The starting design is a 63-residue minibinder that lays a strand along the edge of a sheet in its target, an M15 family metallopeptidase from Janibacter, with a helix packed on either side. All structures and binding outcomes here come from computation, not measurement.

Target: MNETAVEVIYPQYGGMTPDRRHASVMVVLDVIGISAPDARSRRTSMTLDVRLRKGHTWQVREVLIPQTQNRAATVPQEVQDLLSSQRIDLPRMARLDLVSNRVAPELVTVMTALTRRWHLSVQVLRAGHPENVFATNRRSNHSLGRAVDLWALDRVPVIDHDRSPWRRVMEAAAELGANEVGGPVDLAGPAFFTDLVHQDHLHVAVESKTNNNS

Starting design: MKFEKKIKKIEKLIGIYFLIRNEKDFKEALSVFASVYIKIIVDDDDDDDDDFEKFFKYLKKLL

The predicted pose of the binder on its target:
Amino acid sequence: MNETAVEVIYPQYGGMTPDRRHASVMVVLDVIGISAPDARSRRTSMTLDVRLRKGHTWQVREVLIPQTQNRAATVPQEVQDLLSSQRIDLPRMARLDLVSNRVAPELVTVMTALTRRWHLSVQVLRAGHPENVFATNRRSNHSLGRAVDLWALDRVPVIDHDRSPWRRVMEAAAELGANEVGGPVDLAGPAFFTDLVHQDHLHVAVESKTNNNS
Amino acid sequence: MKFEKKIKKIEKLIGIYFLIRNEKDFKEALSVFASVYIKIIVDDDDDDDDDFEKFFKYLKKLL
Repeated sequence: MNETAVEVIYPQYGGMTPDRRHASVMVVLDVIGISAPDARSRRTSMTLDVRLRKGHTWQVREVLIPQTQNRAATVPQEVQDLLSSQRIDLPRMARLDLVSNRVAPELVTVMTALTRRWHLSVQVLRAGHPENVFATNRRSNHSLGRAVDLWALDRVPVIDHDRSPWRRVMEAAAELGANEVGGPVDLAGPAFFTDLVHQDHLHVAVESKTNNNS
Repeated sequence: MKFEKKIKKIEKLIGIYFLIRNEKDFKEALSVFASVYIKIIVDDDDDDDDDFEKFFKYLKKLL
């Protein structure tokens, strides 16, 4: 008999509609398959976009599961270096985004530079994130391969505002060229922002509005 | 302040383990889990502590 278990790695708040009847939580989890008779276990991670509706209680309306992508014929060296780094935890779908060349090179460079100073725990790059910003029709920088969400820094969750080095990481990301840096506090400078969604993670994006040369 | 209380609750959610027999059980566990998380993030009512403990006991039964 085969058994499947799920271990929750981290939930990330995705926002709530103004009428407070719809919400999103992005969940990174490990799926653990145990095969009898040999009791071998297989573990893989996923990032799920969980959409909820409030009736008497919050109920799951929809779970969005990302599609897999094929590995690119060539994978840039900087991407290979990031994938082999022990200073970053990448869920499976983020690894697939990277090996399929669906992540902007500028973002890979920022992530790589950050890993030289801190360990990064990635929630999501592209796959598993909603295509649009929650409750809007605007495309997310995640769906364009230009954003990463980080839920822990040096293995301290960002929600632990007293212990997590979120300020230093936010500052470094902006210095490295990120133009959207969201986190617990709106730091001084044009790249920084905060809101209720960005209290439990950092958002780092490398593009300006509409084109690759920004 | 209230972030310390939130962190302790969130730490209990990290690493929670579900046995999944079918898609319906998975969705139900996710629903309970996600609704607790939303309450932690957006609500600070002390009544939420009772709801959290009930949820945590329910999840332990599934594990």

The binder's strand pairs with target Thr4, Val6 and Val8. Its first helix meets the target loop around Ile159, and its second covers a largely hydrophobic face including Pro11, Val25 and Leu52. Each round modifies the parent, the best design so far. Substituted residues are always the binder's, and their contact partners the target's.

## Round 1

Binder Phe18 and Ile20 pack on target Val6, while Tyr37 lies against Pro11 to Tyr13 and hydrogen-bonds to Pro11's backbone and Asp200. Do F18Y, I20L and Y37R push predicted affinity up or down?

Result: Sharply down, with no reliable pose. Added polarity on hydrophobic surfaces may be responsible.

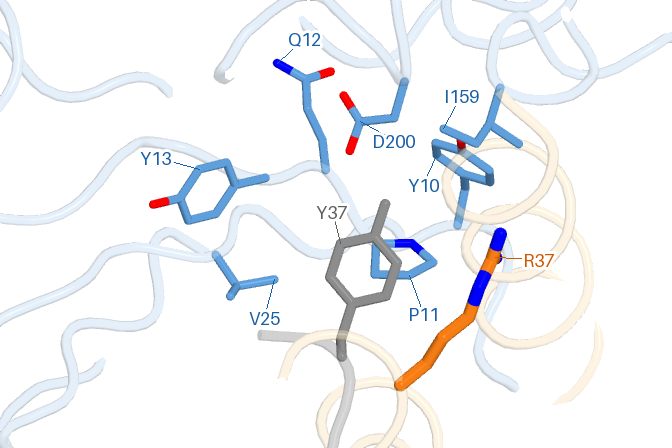
Y37R overlaid on the parent's pose near target Pro11 and Asp200, with the old side chain gray, the new orange and target residues blue. Here and below, any dashes link polar atoms that lie close in one sampled model; the discussion ignores those that don't recur across predictions.

## Round 2

Binder Glu4 sits near the like-charged target Asp162. How do E4K and Y37R, again replacing the ring against Pro11, affect the modelled complex?

Result: It is destabilised, and its pose uncertain. Lysine should relieve repulsion, so suspicion falls on arginine, common to both rounds.

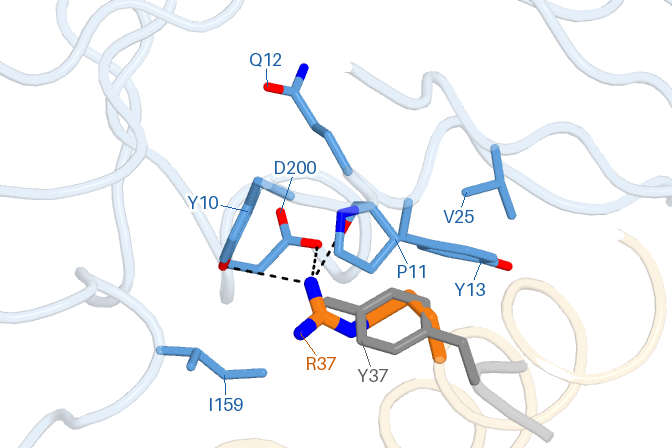
Y37R beside target Pro11, Tyr13 and Asp200.

## Round 3

Binder Ala34 touches target Val25 and Leu52, one turn from Tyr37 on Pro11. Is A34W with Y37W an upgrade?

Result: No, a large predicted downgrade, without a dependable pose. Two tryptophans probably overcrowd this face.

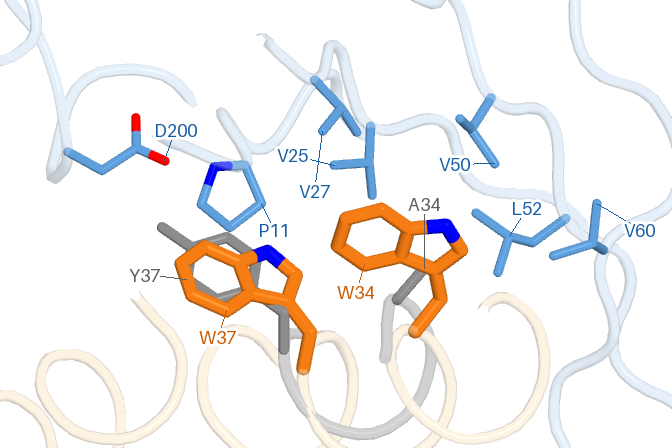
A34W and Y37W among target Pro11, Val25 and Leu52.

## Round 4

Binder Ile14 packs on target Tyr10, and Ile16 pairs with Val8. Which way do I14R and I16M move predicted affinity?

Result: Neither way, it seems, so the parent stays. Arg14 adds Trp151 packing and a hydrogen bond to Ile9's backbone. Met16 keeps the pairing, which needs only backbone atoms.

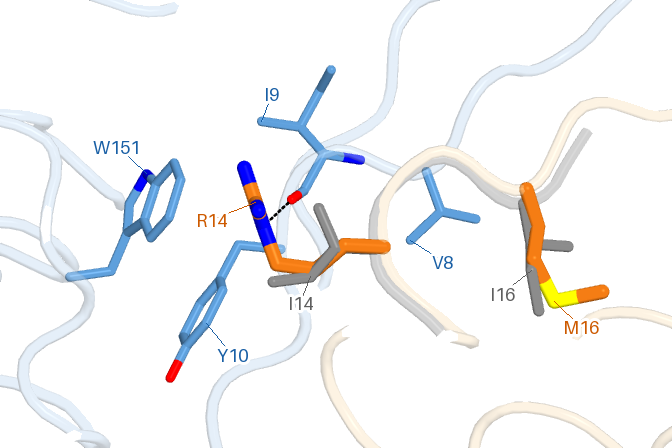
I14R and I16M near target Val8, Ile9, Tyr10 and Trp151.

## Round 5

Binder Ile7 touches target Ile159 and Asp160, and Tyr17 covers Ala5, Glu7 and Ile32. What do I7A and Y17V do to the modelled bound state?

Result: They stabilise it, and both carry forward. Ala7 retains its partners, Val17 keeps only Glu7, and binder Phe3 gains Ile159 and Gln199. Alanine may let the helix settle closer, while valine suits strands.

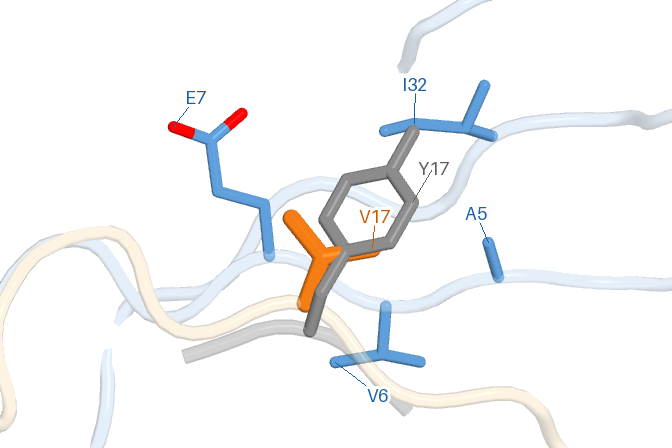
Y17V beside target Ala5, Glu7 and Ile32.

## Round 6

Binder Leu13 grazes target Val8, and Phe18 pairs with and packs on Val6. Is L13A with F18M an upgrade?

Result: No, a predicted downgrade. Both positions keep their contacts, leaving the loss unexplained.

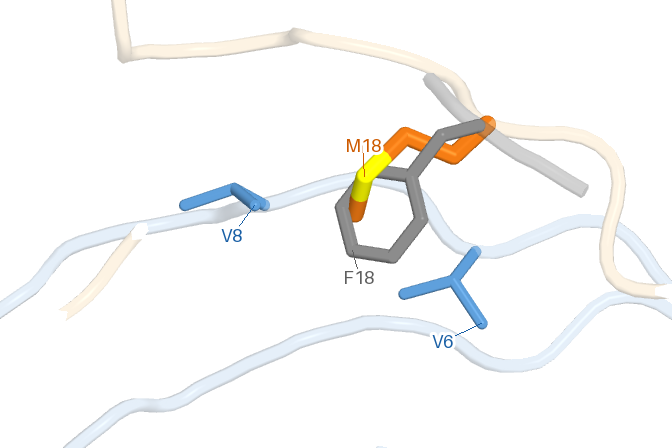
F18M beside target Val6 and Val8.

## Round 7

Binder Met1 has no regular partner, Phe18 rests on target Val6, and Phe26 on Leu48. Do M1T, F18N and F26Y raise or lower predicted affinity?

Result: They lower it greatly, and no clear pose emerges. Asparagine and tyrosine plausibly bring polar groups where water cannot reach them.

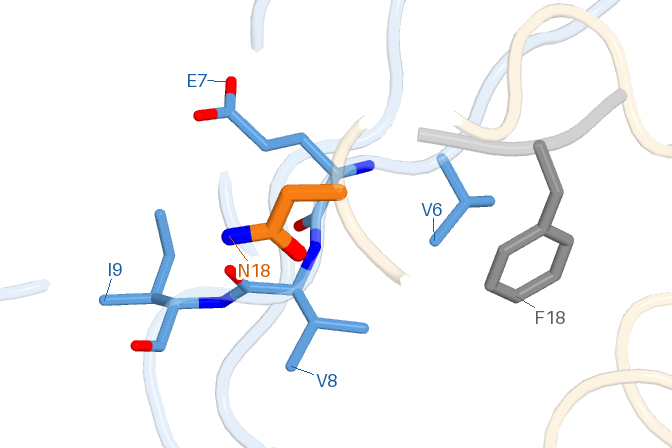
F18N overlaid on the parent's pose near target Val6 and Val8.

## Round 8

Binder Ile20 pairs with target Thr4 and packs on Val6, while Lys27 brushes Val60. How does the modelled complex respond to I20F and K27R?

Result: It is essentially unaltered, and the parent stands. Phe20 adds packing on Thr4, and Arg27 brushes Val63. The strand's end apparently has room for a ring.

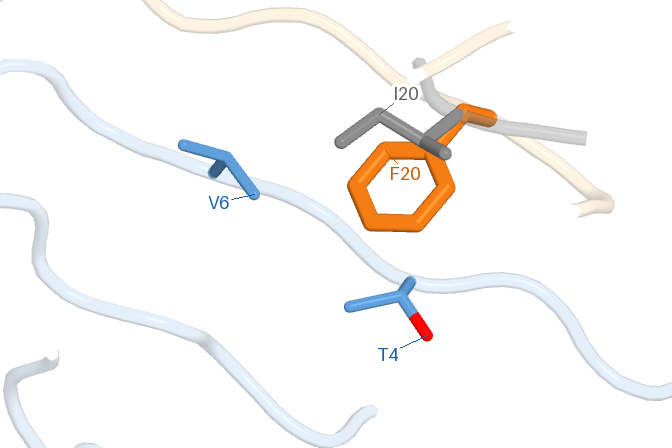
I20F beside target Thr4 and Val6.

## Round 9

Binder Phe18 packs on target Val6, and Tyr37 hydrogen-bonds to Pro11 and Asp200. Is F18L with Y37V an upgrade?

Result: Yes, a predicted upgrade, giving a new parent. Leu18 keeps the backbone pairing, and Val37 packs on Pro11 and Val25 without tyrosine's hydrogen bonds. Binder Ile10, Phe33 and Ile38 gain contacts, suggesting that smaller hydrophobic side chains improve the overall fit.

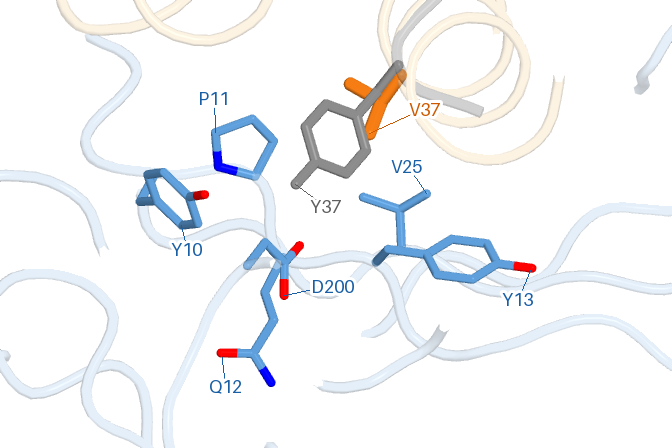
Y37V among target Pro11, Val25 and Asp200.

## Round 10

Binder Arg21 has no lasting contact, Phe33 covers target Val8, Pro11 and Val27, and Ala34 meets Val25 and Leu52. Where do R21K, F33I and A34S take predicted affinity?

Result: Up, and all three are kept. Lys21 stays free, Ile33 retains only Pro11, and Ser34 keeps both partners. Binder Ser35 now hydrogen-bonds to target Trp58's backbone, perhaps because a slimmer position 33 lets the helix reseat.

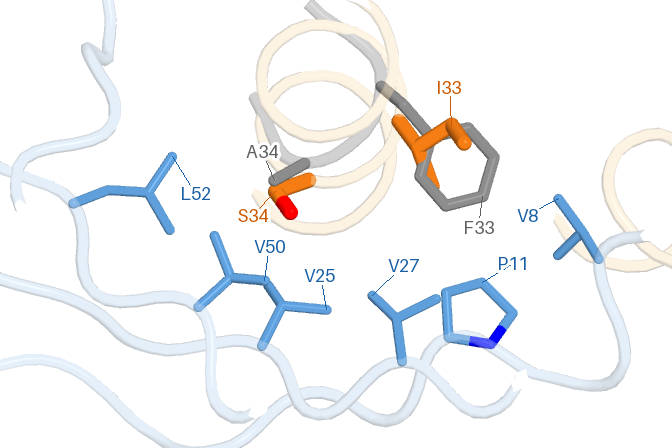
F33I and A34S near target Pro11, Val25 and Leu52.

## Round 11

Binder Leu13 and Val37 both touch target Pro11, and Ser35 bonds to Trp58. How do L13K, S35Y and V37A affect the modelled bound state?

Result: They destabilise it severely, leaving no trustworthy pose. Hydrophobic cover on Pro11 and the serine's bond are probably lost together.

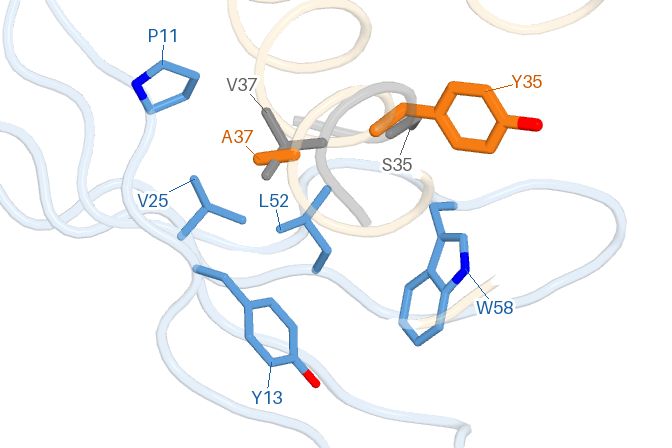
S35Y and V37A near target Pro11, Val25 and Trp58.

## Round 12

Binder Ile14 now touches target Tyr10 and Trp151, Ile16 pairs with Val8, and Ile41 packs on Tyr13 and Leu196. Are I14R, I16M and I41M an upgrade?

Result: No, a predicted sidegrade, and not kept. Arg14 again bonds to Ile9, Met16 stays paired, and Met41 trades Leu196 for Ile159 and Asp200. Packing lost at binder positions 10 and 33 may offset the gains.

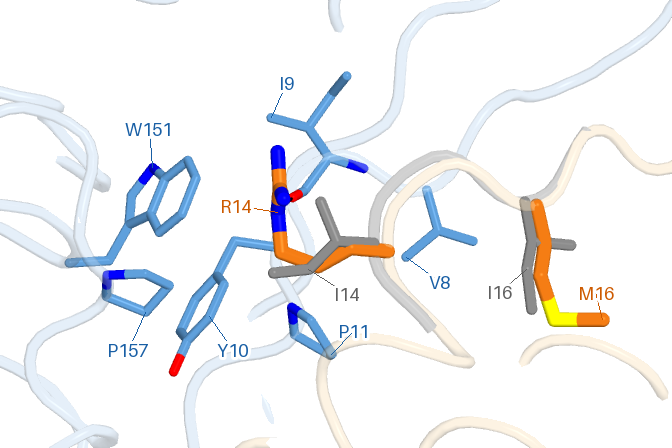
I14R and I16M near target Val8, Ile9, Tyr10 and Trp151.

## Round 13

Binder Ile10 packs on target Tyr10 and Ile159, while Asp44 and Leu62 lack steady contacts. Do I10Y, D44R and L62F push predicted affinity up or down?

Result: Up, and this becomes the parent. The new tyrosine adds packing and hydrogen bonds with Pro11's backbone and Asp200, restoring from another helix the bonds binder Tyr37 once made. It is the likeliest contributor, since Arg44 and Phe62 remain off the interface.

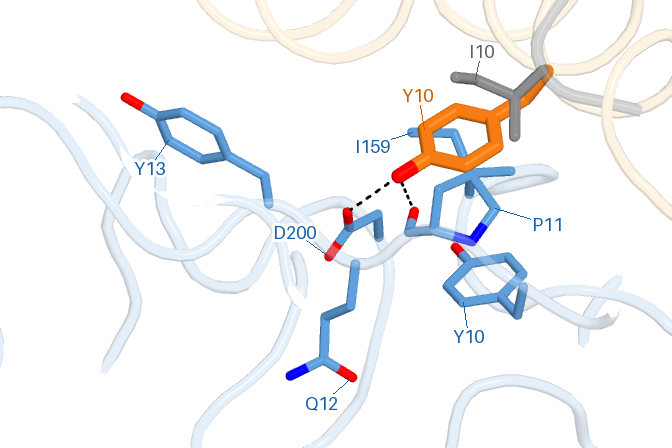
I10Y among target Tyr10, Pro11, Ile159 and Asp200.

## Round 14

Binder Phe3 touches target Ile159 and His161, Leu18 pairs with Val6, and Ile38 packs on Tyr13, Ala23 and Trp58. What do F3Y, L18Y and I38A do to the modelled complex?

Result: They destabilise it greatly. Tyr3 adds Gln199 and Tyr18 adds Val8, but Ala38 hardly reaches the target, and binder Tyr10 loses Pro11. A cavity at 38 is plausible, though tyrosine at 18 also featured in round 1's loss.

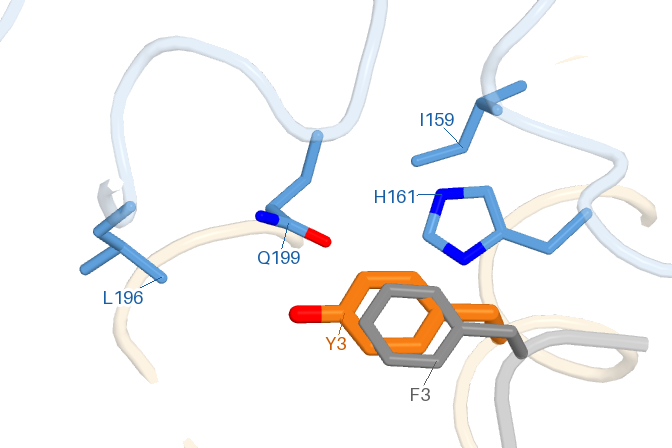
F3Y near target Ile159, His161 and Gln199.

## Round 15

Binder Phe3 rests on target Ile159 and His161, and Ser31 bonds to Trp58's backbone. Is F3Q with S31E an upgrade?

Result: No, more of a predicted sidegrade, so the parent remains. Gln3 hydrogen-bonds to His161 and Ile159's backbone, and Glu31 to Val60's backbone. The new bonds seemingly just replace what is lost.

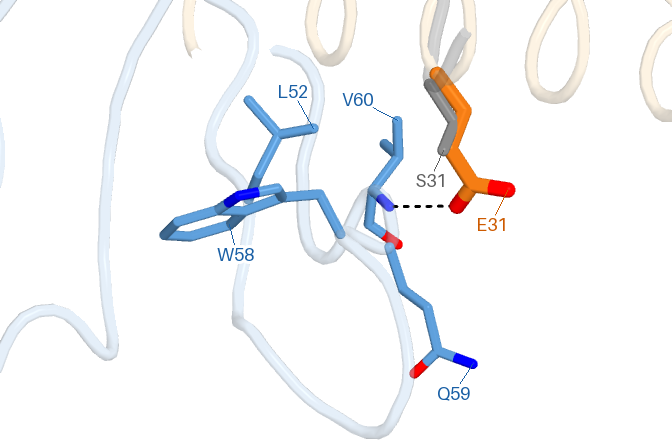
S31E beside target Trp58, Gln59 and Val60.

## Round 16

Binder Leu19 packs on target Ala5, and Ser34 on Val25 and Leu52. Which way do L19H and S34E move predicted affinity?

Result: Far down. The pose shifts, His19 only skims the target strand, Glu34 moves to Val60, and binder Tyr10 loses Pro11. A long, charged side chain probably cannot fit the tight hydrophobic site at 34.

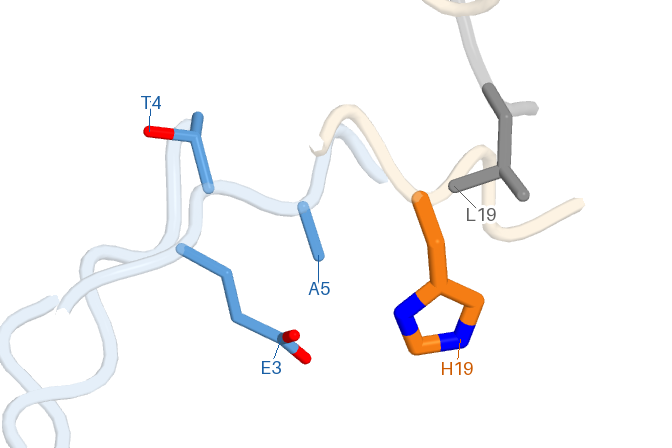
L19H beside target Glu3, Thr4 and Ala5.

## Round 17

Binder Lys21 touches target Glu3, and Ile41 meets Tyr13, Leu196 and Asp200. How do K21R and I41M affect the modelled bound state?

Result: It is about unchanged, and the parent stays. Arg21 forms a salt bridge with Glu3, perhaps too exposed to matter, and Met41 swaps Leu196 for Gln199.

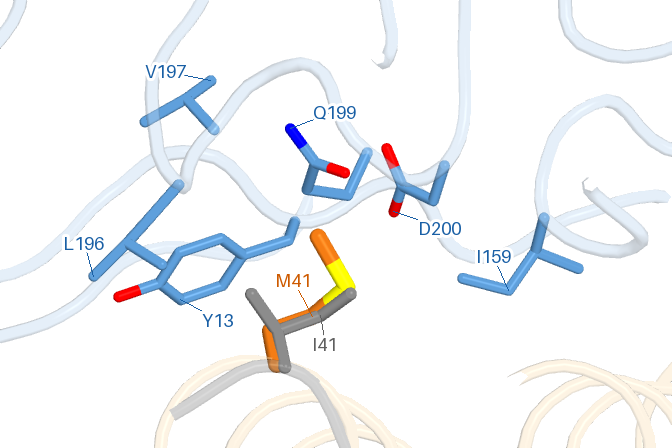
I41M near target Tyr13, Leu196, Gln199 and Asp200.

## What the target wants

The best design comes from round 13, with a confidently modelled interface and far better predicted binding than the start. It carries I7A, I10Y, Y17V, F18L, R21K, F33I, A34S, Y37V, D44R and L62F.

Final design: MKFEKKAKKYEKLIGIVLLIKNEKDFKEALSVISSVVIKIIVDRDDDDDDDFEKFFKYLKKFL

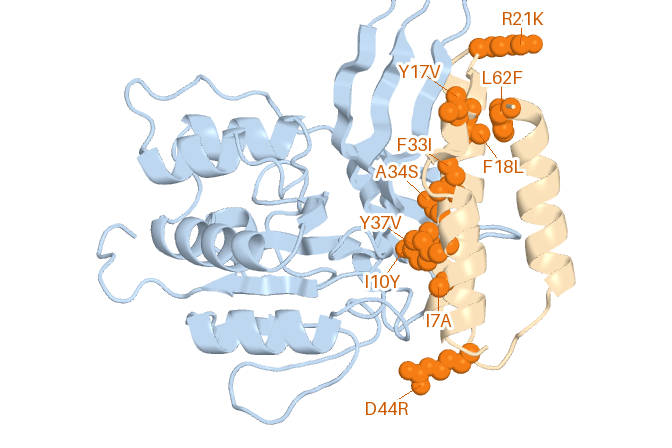
The final complex, with the target pale blue, the binder pale orange and substituted side chains as orange spheres.

Because substitutions came in groups, individual preferences are inferences. The predictions favor a binder strand, positions 15 to 20, paired with target Thr4, Val6 and Val8, with leucine at 18. On the first helix, they favor a small residue at 7 and tyrosine at 10, bonding to target Pro11 and Asp200. The second helix does best with hydrophobic residues at 26, 30, 38 and 41, compact branched ones at 33 and 37, and a very small one at 34.

Binder positions 3, 14, 16, 20, 21 and 31 appear tolerant, though extra contacts there bring no clear predicted gain. The predictions argue against polar groups at 18 or 26, bulk or charge at 34, arginine or tryptophan at 37, and alanine at 37 or 38.